Substitutions in an antibody Fv directed at an Acidobacteriota protein

The target is a signal transduction histidine kinase dimerisation/phosphoacceptor domain-containing protein from an Acidobacteriota bacterium, or possibly one domain of it.

Target sequence: MNSLQNASTLTSHRSSNEEFGDLGSLFHRLNNELGIILSHAELLEVKAMDDISRSRASQVVSSVLDAMGTARSIRSRINQLTNRD

Starting Fv, numbered sequentially along each chain: VH: EVQLLESGGGLVQPGGSLRLSCAASGFTFSSYAMSWVRQAPGKGLEWVSAISGNGGSTYYADSVKGRFTISRDNSKNTLYLQMNSLRAEDTAVYYCVKGPKTSTRPNIYYFDSWGRGTTVTVSS VL: QSVLTQPPSVSEAPGQRVTIACSGSSSKVDRSRVSWYQQLPGKAPTLLIYYNFFRPSGVSDRFSGSKSGTSASLAISGLQSEDEADYYCAAKLRPPERLVFGGGTKVTVL

A model of the two together, with the target as the first chain:
């Protein structure tokens, strides 16, 4: 989490900020992991030798992209609830 | 900075031929799929053709298939569009566009860089 | 007719939010990898959103993408006069491999 916390409430917010201090790094890690899966799924899609394999790879791509969208929505909602950017 | 500069547009009669060029810089040209997109006066965007990073795979819109040939010279960082048997409906601004990083097949999902376009007018 | 359908125009007051739908019911359309482009008057298009959700570097977070069912959407929040432009969605189709654009939506700031 960044250091832009309100200075006038720094002491009173410390336990709350410490509880959410790793959320930014966890979202970064989750996006990286999903990005790796996306890259491999797109490679499987490109290399597919038949329509069934191609369709399964395309379904994996779709699911990973939905997961990344969901993660972004969760981050945004948590930031609104914690008054963070 | 990615730069794409189209050239070779002009006025040509129906049935004529024209070759468009696109000089690319600011990225590893051979690693990216490239496309041509056109826009007729007052109309929307139309994808025309795509080519994979190594040039091994090409795709064409039905409206140009058999008349247009996309190619690239990776040693010159240049994309080409050879247009034969031109028709009035081919009149448009032609944009050179950069696609995603690709393997041997073009992945034509989005275009993250666009040239300024070159104008082709097919008229008697 | 375009395989991808957009409204021809939308308008809204400055500071408000506008949403543009892009619908494609064909089974050939890749609805998971829709992209959105802005074309300012007299200019080349620029990429706003790819893969339904992602903004390239330098694109304002006032632009956001979403999808639902057979439809993708672009939203512009905090509408400004410089947002007056034509907006296009695009998606890949196969077989055969090709890309199609929607018909475009003209956004007017009232």
């Amino acid at each position: 989490m960044n250091s832009l916390q309100n200075a006038s409430t720094l002491t009173s917010h410390r336990s709350s900020n410490e509880e959410f201090g790793d959320l930014g790094s966890l979202f970064h890690r989750l996006n990286n992991e999903l990005g790796i899966i996306l890259s491999h799924a797109e490679l499987l899609e490109v290399k597919a030798m038949d329509d069934i394999s191609r369709s399964r790879a395309s379904q994996v791509v779709s699911s990973v992209l939905d997961a990344m969208g969901t993660a972004r929505s969760i981050r945004s909602r948590i930031n609104q609830l914690t008054n963070r950017d | 900075e990615v730069q794409l500069l189209e050239s070779g547009g002009g006025l040509v009669q129906p049935g004529g031929s024209l070759r468009l060029s696109c000089a690319a810089s600011g990225f590893t040209f051979s690693s990216y799929a490239m496309s041509w997109v056109r826009q007729a006066p007052g109309k929307g965007l139309e994808w025309v053709s795509a080519i994979s990073g190594n040039g091994g795979s090409t795709y064409y819109a039905d409206s140009v298939k058999g008349r247009f040939t996309i190619s690239r010279d990776n040693s010159k960082n240049t994309l080409y569009l050879q247009m034969n048997s031109l028709r009035a409906e081919d009149t448009a601004v032609y944009y050179c566009v950069k696609g995603p990083k690709t393997s041997t097949r073009p992945n034509i999902y989005y275009f993250d860089s666009w040239g300024r376009g070159t104008t082709v007018t097919v008229s008697s | 007719q375009s395989v991808l359908t957009q409204p021809p125009s939308v308008s809204e007051a400055p500071g408000q939010r506008v949403t543009i739908a892009c619908s494609g019911s064909s089974s050939k359309v890749d609805r998971s990898r829709v992209s959105w482009y802005q074309q300012l008057p007299g200019k080349a298009p620029t990429l706003l959103i790819y893969y339904n959700f992602f903004r390239p570097s330098g694109v304002s977070d006032r632009f956001s993408g979403s999808k639902s069912g057979t439809s993708a959407s672009l939203a512009i929040s905090g509408l400004q006069s410089e947002d007056e432009a034509d907006y296009y969605c695009a998606a890949k189709l196969r077989p055969p491999e090709r890309l199609v654009f929607g018909g475009g939506t003209k956004v007017t700031v009232l």

All structures and binding outcomes described here are computed rather than measured.

The first trial combines heavy-chain Tyr109→Lys with light-chain Arg33→His and Phe53→Val. Tyr109 hydrogen-bonds to target Glu45. Arg33 forms salt bridges with target Glu42 and Glu45 and lies against Val61 and Leu65, while Phe53 rests on target Gly69 and makes a backbone hydrogen bond with Arg72. The combination is predicted to diminish binding greatly. No reliable pose emerges, though losing an arginine that complements both acidic and hydrophobic residues is a plausible cause.

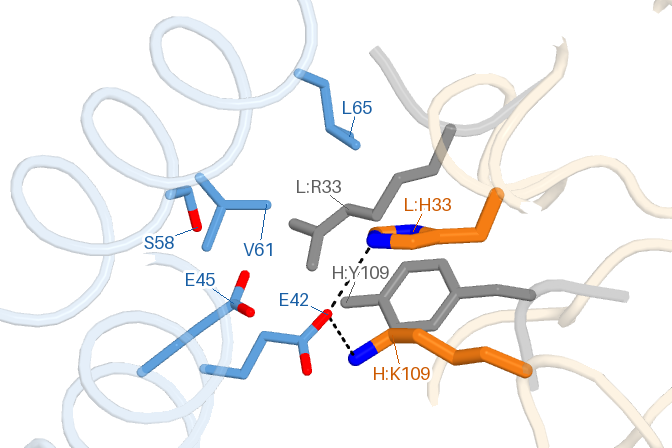
Light-chain Arg33→His and heavy-chain Tyr109→Lys, with old side chains gray, new ones orange, and target Glu42, Glu45, Val61 and Leu65 blue. Dashes in these pictures mark polar contacts in a single prediction; the text follows the consensus of the predictions, so the two can differ.

The starting Fv, still the working design, next receives heavy-chain Asn107→Trp and light-chain Phe54→Tyr. Asn107 has no stable target contact, whereas Phe54 lies against target Leu65 and Met68. The pair is predicted to diminish binding. The complex cannot be modelled with confidence, but a hydroxyl may suit that hydrophobic patch poorly, or tryptophan may crowd CDR-H3.

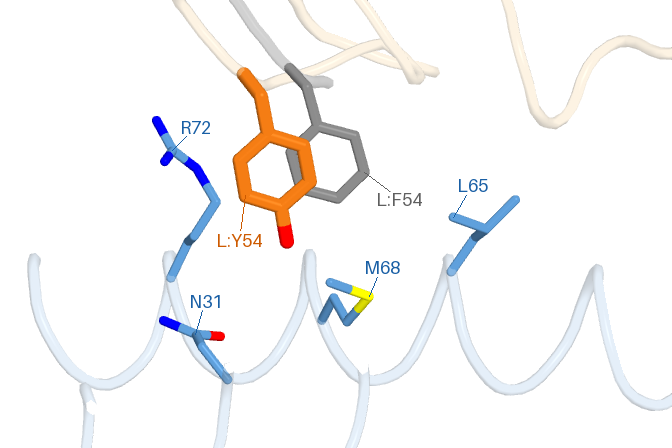
Light-chain Phe54→Tyr with target Leu65, Met68 and Arg72.

Light-chain Arg33→Tyr, Phe53→Ile and Phe54→Gly replace residues that contact the target's glutamate pair, Gly69 and Met68, respectively. Predicted binding is sharply diminished, and the pose is uncertain. Removing both a positive charge and the CDR-L2 aromatic rings probably costs electrostatic and hydrophobic complementarity together.

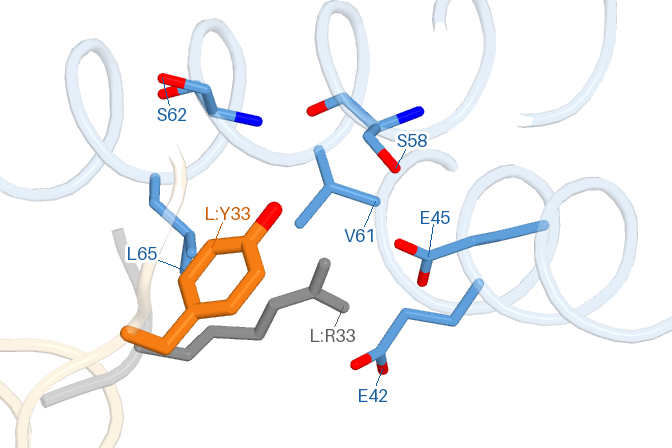
Light-chain Arg33→Tyr, overlaid on the earlier pose, with target Glu42, Glu45, Val61 and Leu65.

The fourth trial makes heavy-chain Arg105→Glu and Tyr109→His with light-chain Phe53→Leu. Arg105 touches target Val46 and hydrogen-bonds to its backbone, close to the like-charged Arg54; Tyr109 and Phe53 engage target Glu45 and Gly69. Predicted binding is essentially unchanged. Glu105 still touches Val46, His109 has no lasting contact, Leu53 keeps only the backbone bond with target Arg72, and light-chain Phe54 leaves target Leu65. Relief of charge repulsion may offset these losses.

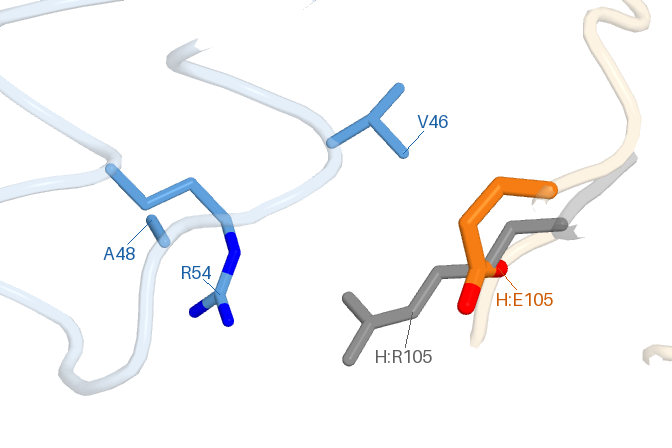
Heavy-chain Arg105→Glu with target Val46, Ala48 and Arg54.

Heavy-chain Ser103→Ala is then tested with light-chain Tyr51→Trp and Arg94→Tyr. Ser103 has no regular target partner, Tyr51 hydrogen-bonds to target Glu42 and touches Leu65, and Arg94 lies against target Arg54 while bonding to Ser58. These substitutions are predicted to diminish binding substantially. Without a dependable pose the cause is unclear, although tryptophan may be too large for the tyrosine's site.

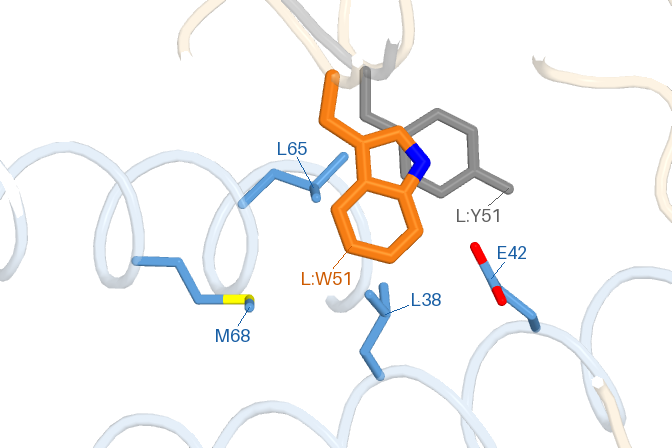
Light-chain Tyr51→Trp with target Leu38, Glu42, Leu65 and Met68.

The sixth trial introduces heavy-chain Lys101→Arg and Thr104→Lys, at positions lacking stable contacts, and light-chain Arg94→Lys, beside target Arg54 and Ser58. The set is predicted to boost binding and enters the working design. Arg101 only grazes target Val46, and neither new lysine engages consistently. Light-chain Phe53 gains packing against target Met68 and Arg72. Meanwhile, heavy-chain Arg105 and light-chain Ser32 lose their hydrogen bonds to target Val46 and Ser62, and light-chain Arg33 loses its Glu42 salt bridge. The benefit may come from better aromatic packing and from withdrawing position 94's charge from Arg54.

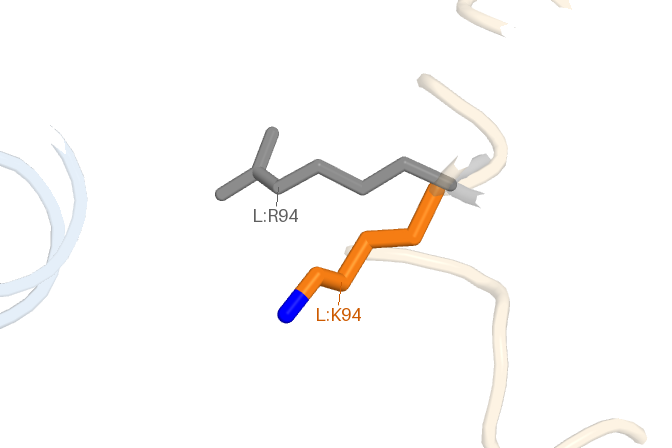
Light-chain Arg94→Lys, with the old binder overlaid on the new pose.

Light-chain Tyr51→Asn and Glu97→Gly remove a ring lying against target Glu42 and Leu65 and a carboxylate now paired with target Arg54. Predicted binding stays about level, and neither substitution is retained. Asn51 preserves the Glu42 hydrogen bond and the Leu65 contact, while Gly97 loses the salt bridge. A smaller polar residue therefore seems able to do much of the tyrosine's work.

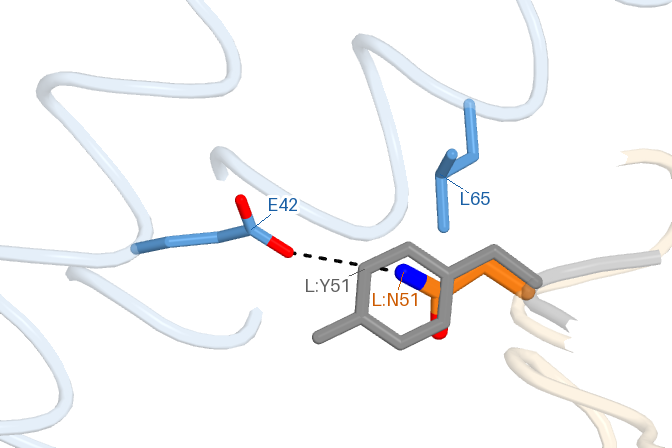
Light-chain Tyr51→Asn with target Glu42 and Leu65.

The eighth trial pairs light-chain Tyr51→His, at the same Glu42 site, with Phe54→Ile, replacing a ring that now rests on target Leu38 and Met68. This is predicted to diminish binding. His51 still bonds to Glu42 and touches Leu65, but Ile54 merely brushes target Leu38 and Leu65. Heavy-chain Tyr109 also loses its bond to target Glu45, and light-chain Phe53 leaves Gly69. Isoleucine probably covers the hydrophobic patch less well than phenylalanine, though histidine may contribute.

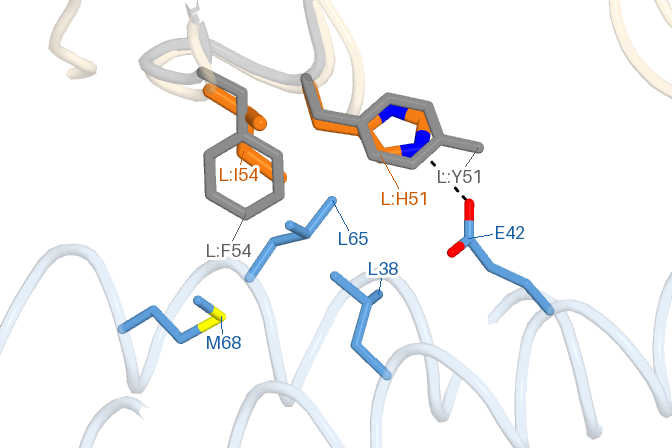
Light-chain Tyr51→His and Phe54→Ile with target Leu38, Glu42, Leu65 and Met68.

Light-chain Ser32→Thr, Tyr51→Pro and Phe54→Leu follow. Ser32 touches target Ser62, and the two aromatics cover target Leu38, Glu42, Leu65 and Met68. Binding is predicted to be greatly diminished, with no trustworthy pose. Proline cannot donate the hydrogen bond to Glu42 and may also distort CDR-L2.

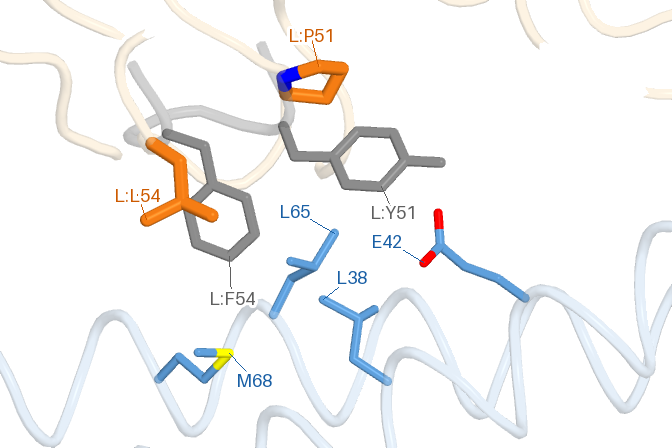
Light-chain Tyr51→Pro and Phe54→Leu, overlaid on the earlier pose, with target Leu38, Glu42, Leu65 and Met68.

The tenth trial makes heavy-chain Arg105→Pro and light-chain Arg98→Gln. Arg105 now forms a salt bridge with target Asp51 but presses against Arg54, and Arg98 has no persistent contact. The substitutions are predicted to boost binding, and both are carried forward. Neither new residue steadily engages the target, but heavy-chain Pro106 gains a backbone hydrogen bond with Arg54, and light-chain Tyr51 reaches target Leu38. Reduced positive charge and a stiffer CDR-H3 may let the loop settle beside Arg54.

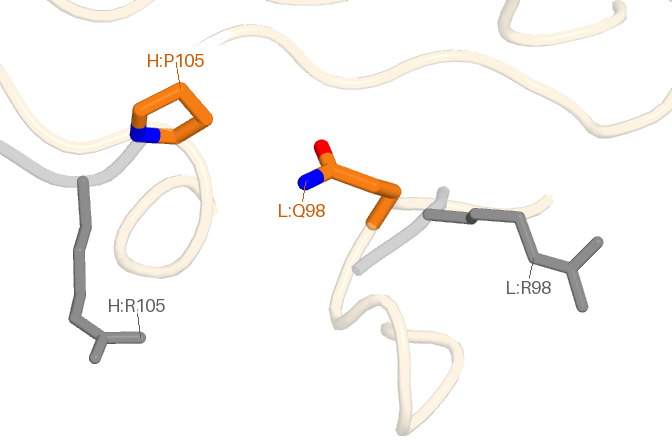
Heavy-chain Arg105→Pro and light-chain Arg98→Gln, with the old binder overlaid on the new pose.

Heavy-chain Ser103→Asp and light-chain Leu99→Trp alter residues with no regular target partner. The pair is predicted to diminish binding severely. Neither new side chain finds a partner, but the pose shifts. Light-chain Arg33 regains target Glu42, while heavy-chain Pro106 and Asn107 lose their hydrogen bonds to target Arg54 and light-chain Phe54 leaves Leu38. The effect appears indirect, perhaps because the bulky tryptophan rearranges neighbouring loops.

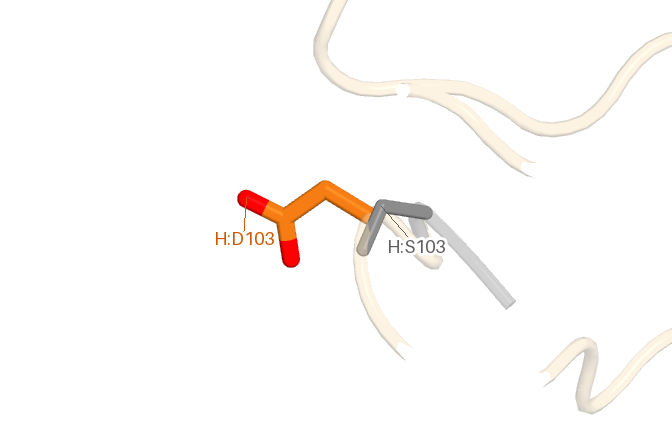
Heavy-chain Ser103→Asp, with the old binder overlaid on the new pose.

The twelfth trial combines light-chain Arg33→His, Tyr51→Ser and Phe54→Tyr. The old residues supply, respectively, the salt bridge to target Glu45, the hydrogen bond to Glu42, and packing against Leu38 and Met68. Predicted binding is heavily diminished, and the Fv cannot be placed reliably. Histidine, short and mostly uncharged, is unlikely to stand in for arginine, though all three substitutions may contribute.

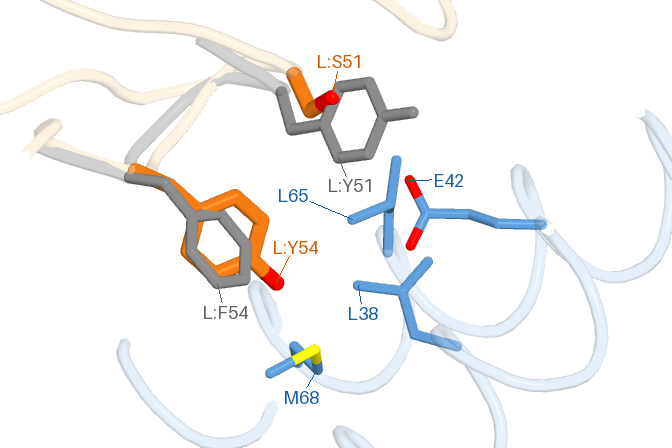
Light-chain Phe54→Tyr and Tyr51→Ser, overlaid on the earlier pose, with target Leu38, Glu42, Leu65 and Met68.

Light-chain Ser32→Tyr and Glu97→Leu replace the neighbour of target Ser62 and the salt-bridge partner of target Arg54. Together they are predicted to diminish binding greatly. Tyr32 still touches Ser62, but Leu97 disengages, heavy-chain Pro106 and Tyr109 lose their hydrogen bonds, and light-chain Phe54 leaves target Leu38. Because losing Glu97 is tolerated in the seventh trial, tyrosine's bulk or leucine's hydrophobicity is a likelier cause than the missing salt bridge alone.

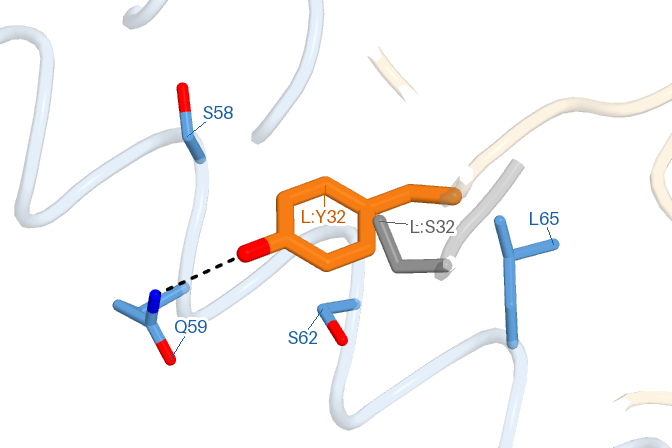
Light-chain Ser32→Tyr with target Ser58, Gln59, Ser62 and Leu65.

The fourteenth trial makes heavy-chain Lys104→Arg and light-chain Leu93→Ala. Lys104 lightly touches target Val46 and Ala48, and Leu93 lacks a stable contact. Predicted binding hardly moves, so the working design stands. Arg104 hydrogen-bonds to the Ala48 backbone, a gain that may be offset by the cost of ordering a flexible side chain.

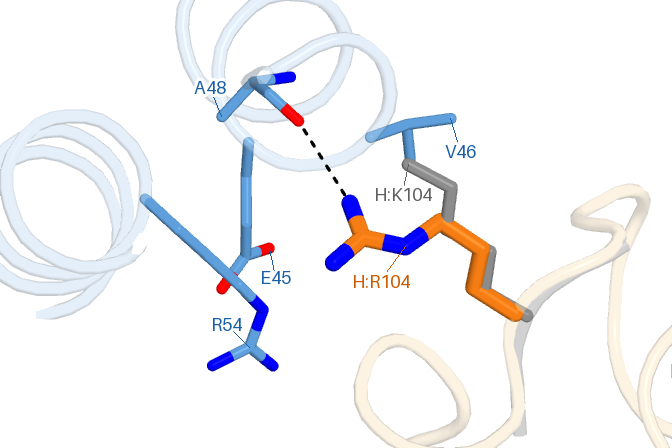
Heavy-chain Lys104→Arg with target Glu45, Val46, Ala48 and Arg54.

Heavy-chain Ser103→Asp is next combined with light-chain Leu93→Ala and Pro95→Asp, all at positions without persistent target contact. The set is predicted to boost binding and is adopted. The new residues also lack stable contacts, leaving the gain unexplained, although added negative charge might favor the region around target Arg54 at a distance. Asp103's presence here points to Trp99 as the likelier liability in the eleventh trial.

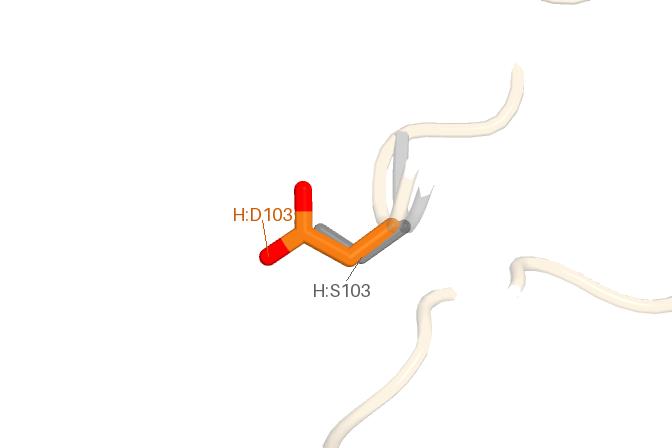
Close-up of heavy-chain Ser103→Asp.

This working design is the best overall, with predicted binding far above that of the start and a moderately confident modelled interface. It carries heavy-chain Lys101→Arg, Ser103→Asp, Thr104→Lys and Arg105→Pro, and light-chain Leu93→Ala, Arg94→Lys, Pro95→Asp and Arg98→Gln.

Final sequence: VH: EVQLLESGGGLVQPGGSLRLSCAASGFTFSSYAMSWVRQAPGKGLEWVSAISGNGGSTYYADSVKGRFTISRDNSKNTLYLQMNSLRAEDTAVYYCVKGPRTDKPPNIYYFDSWGRGTTVTVSS VL: QSVLTQPPSVSEAPGQRVTIACSGSSSKVDRSRVSWYQQLPGKAPTLLIYYNFFRPSGVSDRFSGSKSGTSASLAISGLQSEDEADYYCAAKAKDPEQLVFGGGTKVTVL

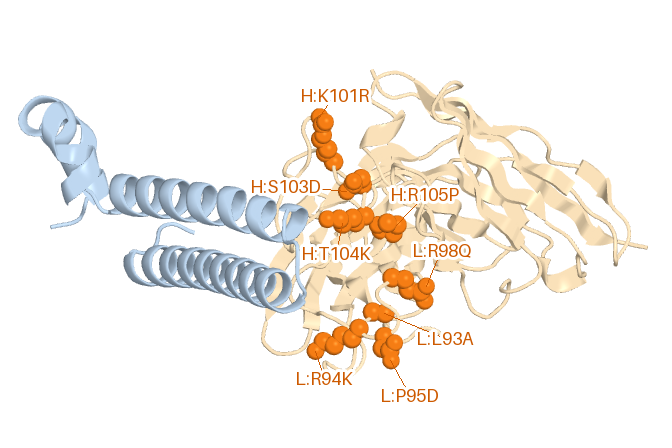
The final complex, with the target pale blue, the binder pale orange, and side chains that differ from the start as orange spheres.

The predictions favor preserving the light-chain residues that meet the target's helices, although no substitution is tested alone. Position 33 is best served by arginine, which pairs with target Glu45 and lies across Val61 and Leu65. Position 51 suits a hydrogen-bond donor for target Glu42, with tyrosine retained and asparagine apparently tolerated. Phenylalanines at 53 and 54 cover target Leu38, Met68, Gly69 and Arg72, a small serine at 32 fits against target Ser62, and framework Lys67 pairs with target Asp66. From the heavy chain, Tyr109 bonds to target Glu45 and Thr102 touches Val46.

Around target Arg54, the predictions favor hydrogen-bond acceptors and acidic groups, supplied by the heavy-chain Pro106 backbone, heavy-chain Asn107 and light-chain Glu97, over closely placed arginines. They argue against replacing light-chain Arg33 or Phe54, against proline at light-chain 51, and against added bulk at light-chain 32, 51 or 99. Every predicted boost comes from substitutions in CDR-H3 and CDR-L3 that leave the CDR-L1 and CDR-L2 side chains intact.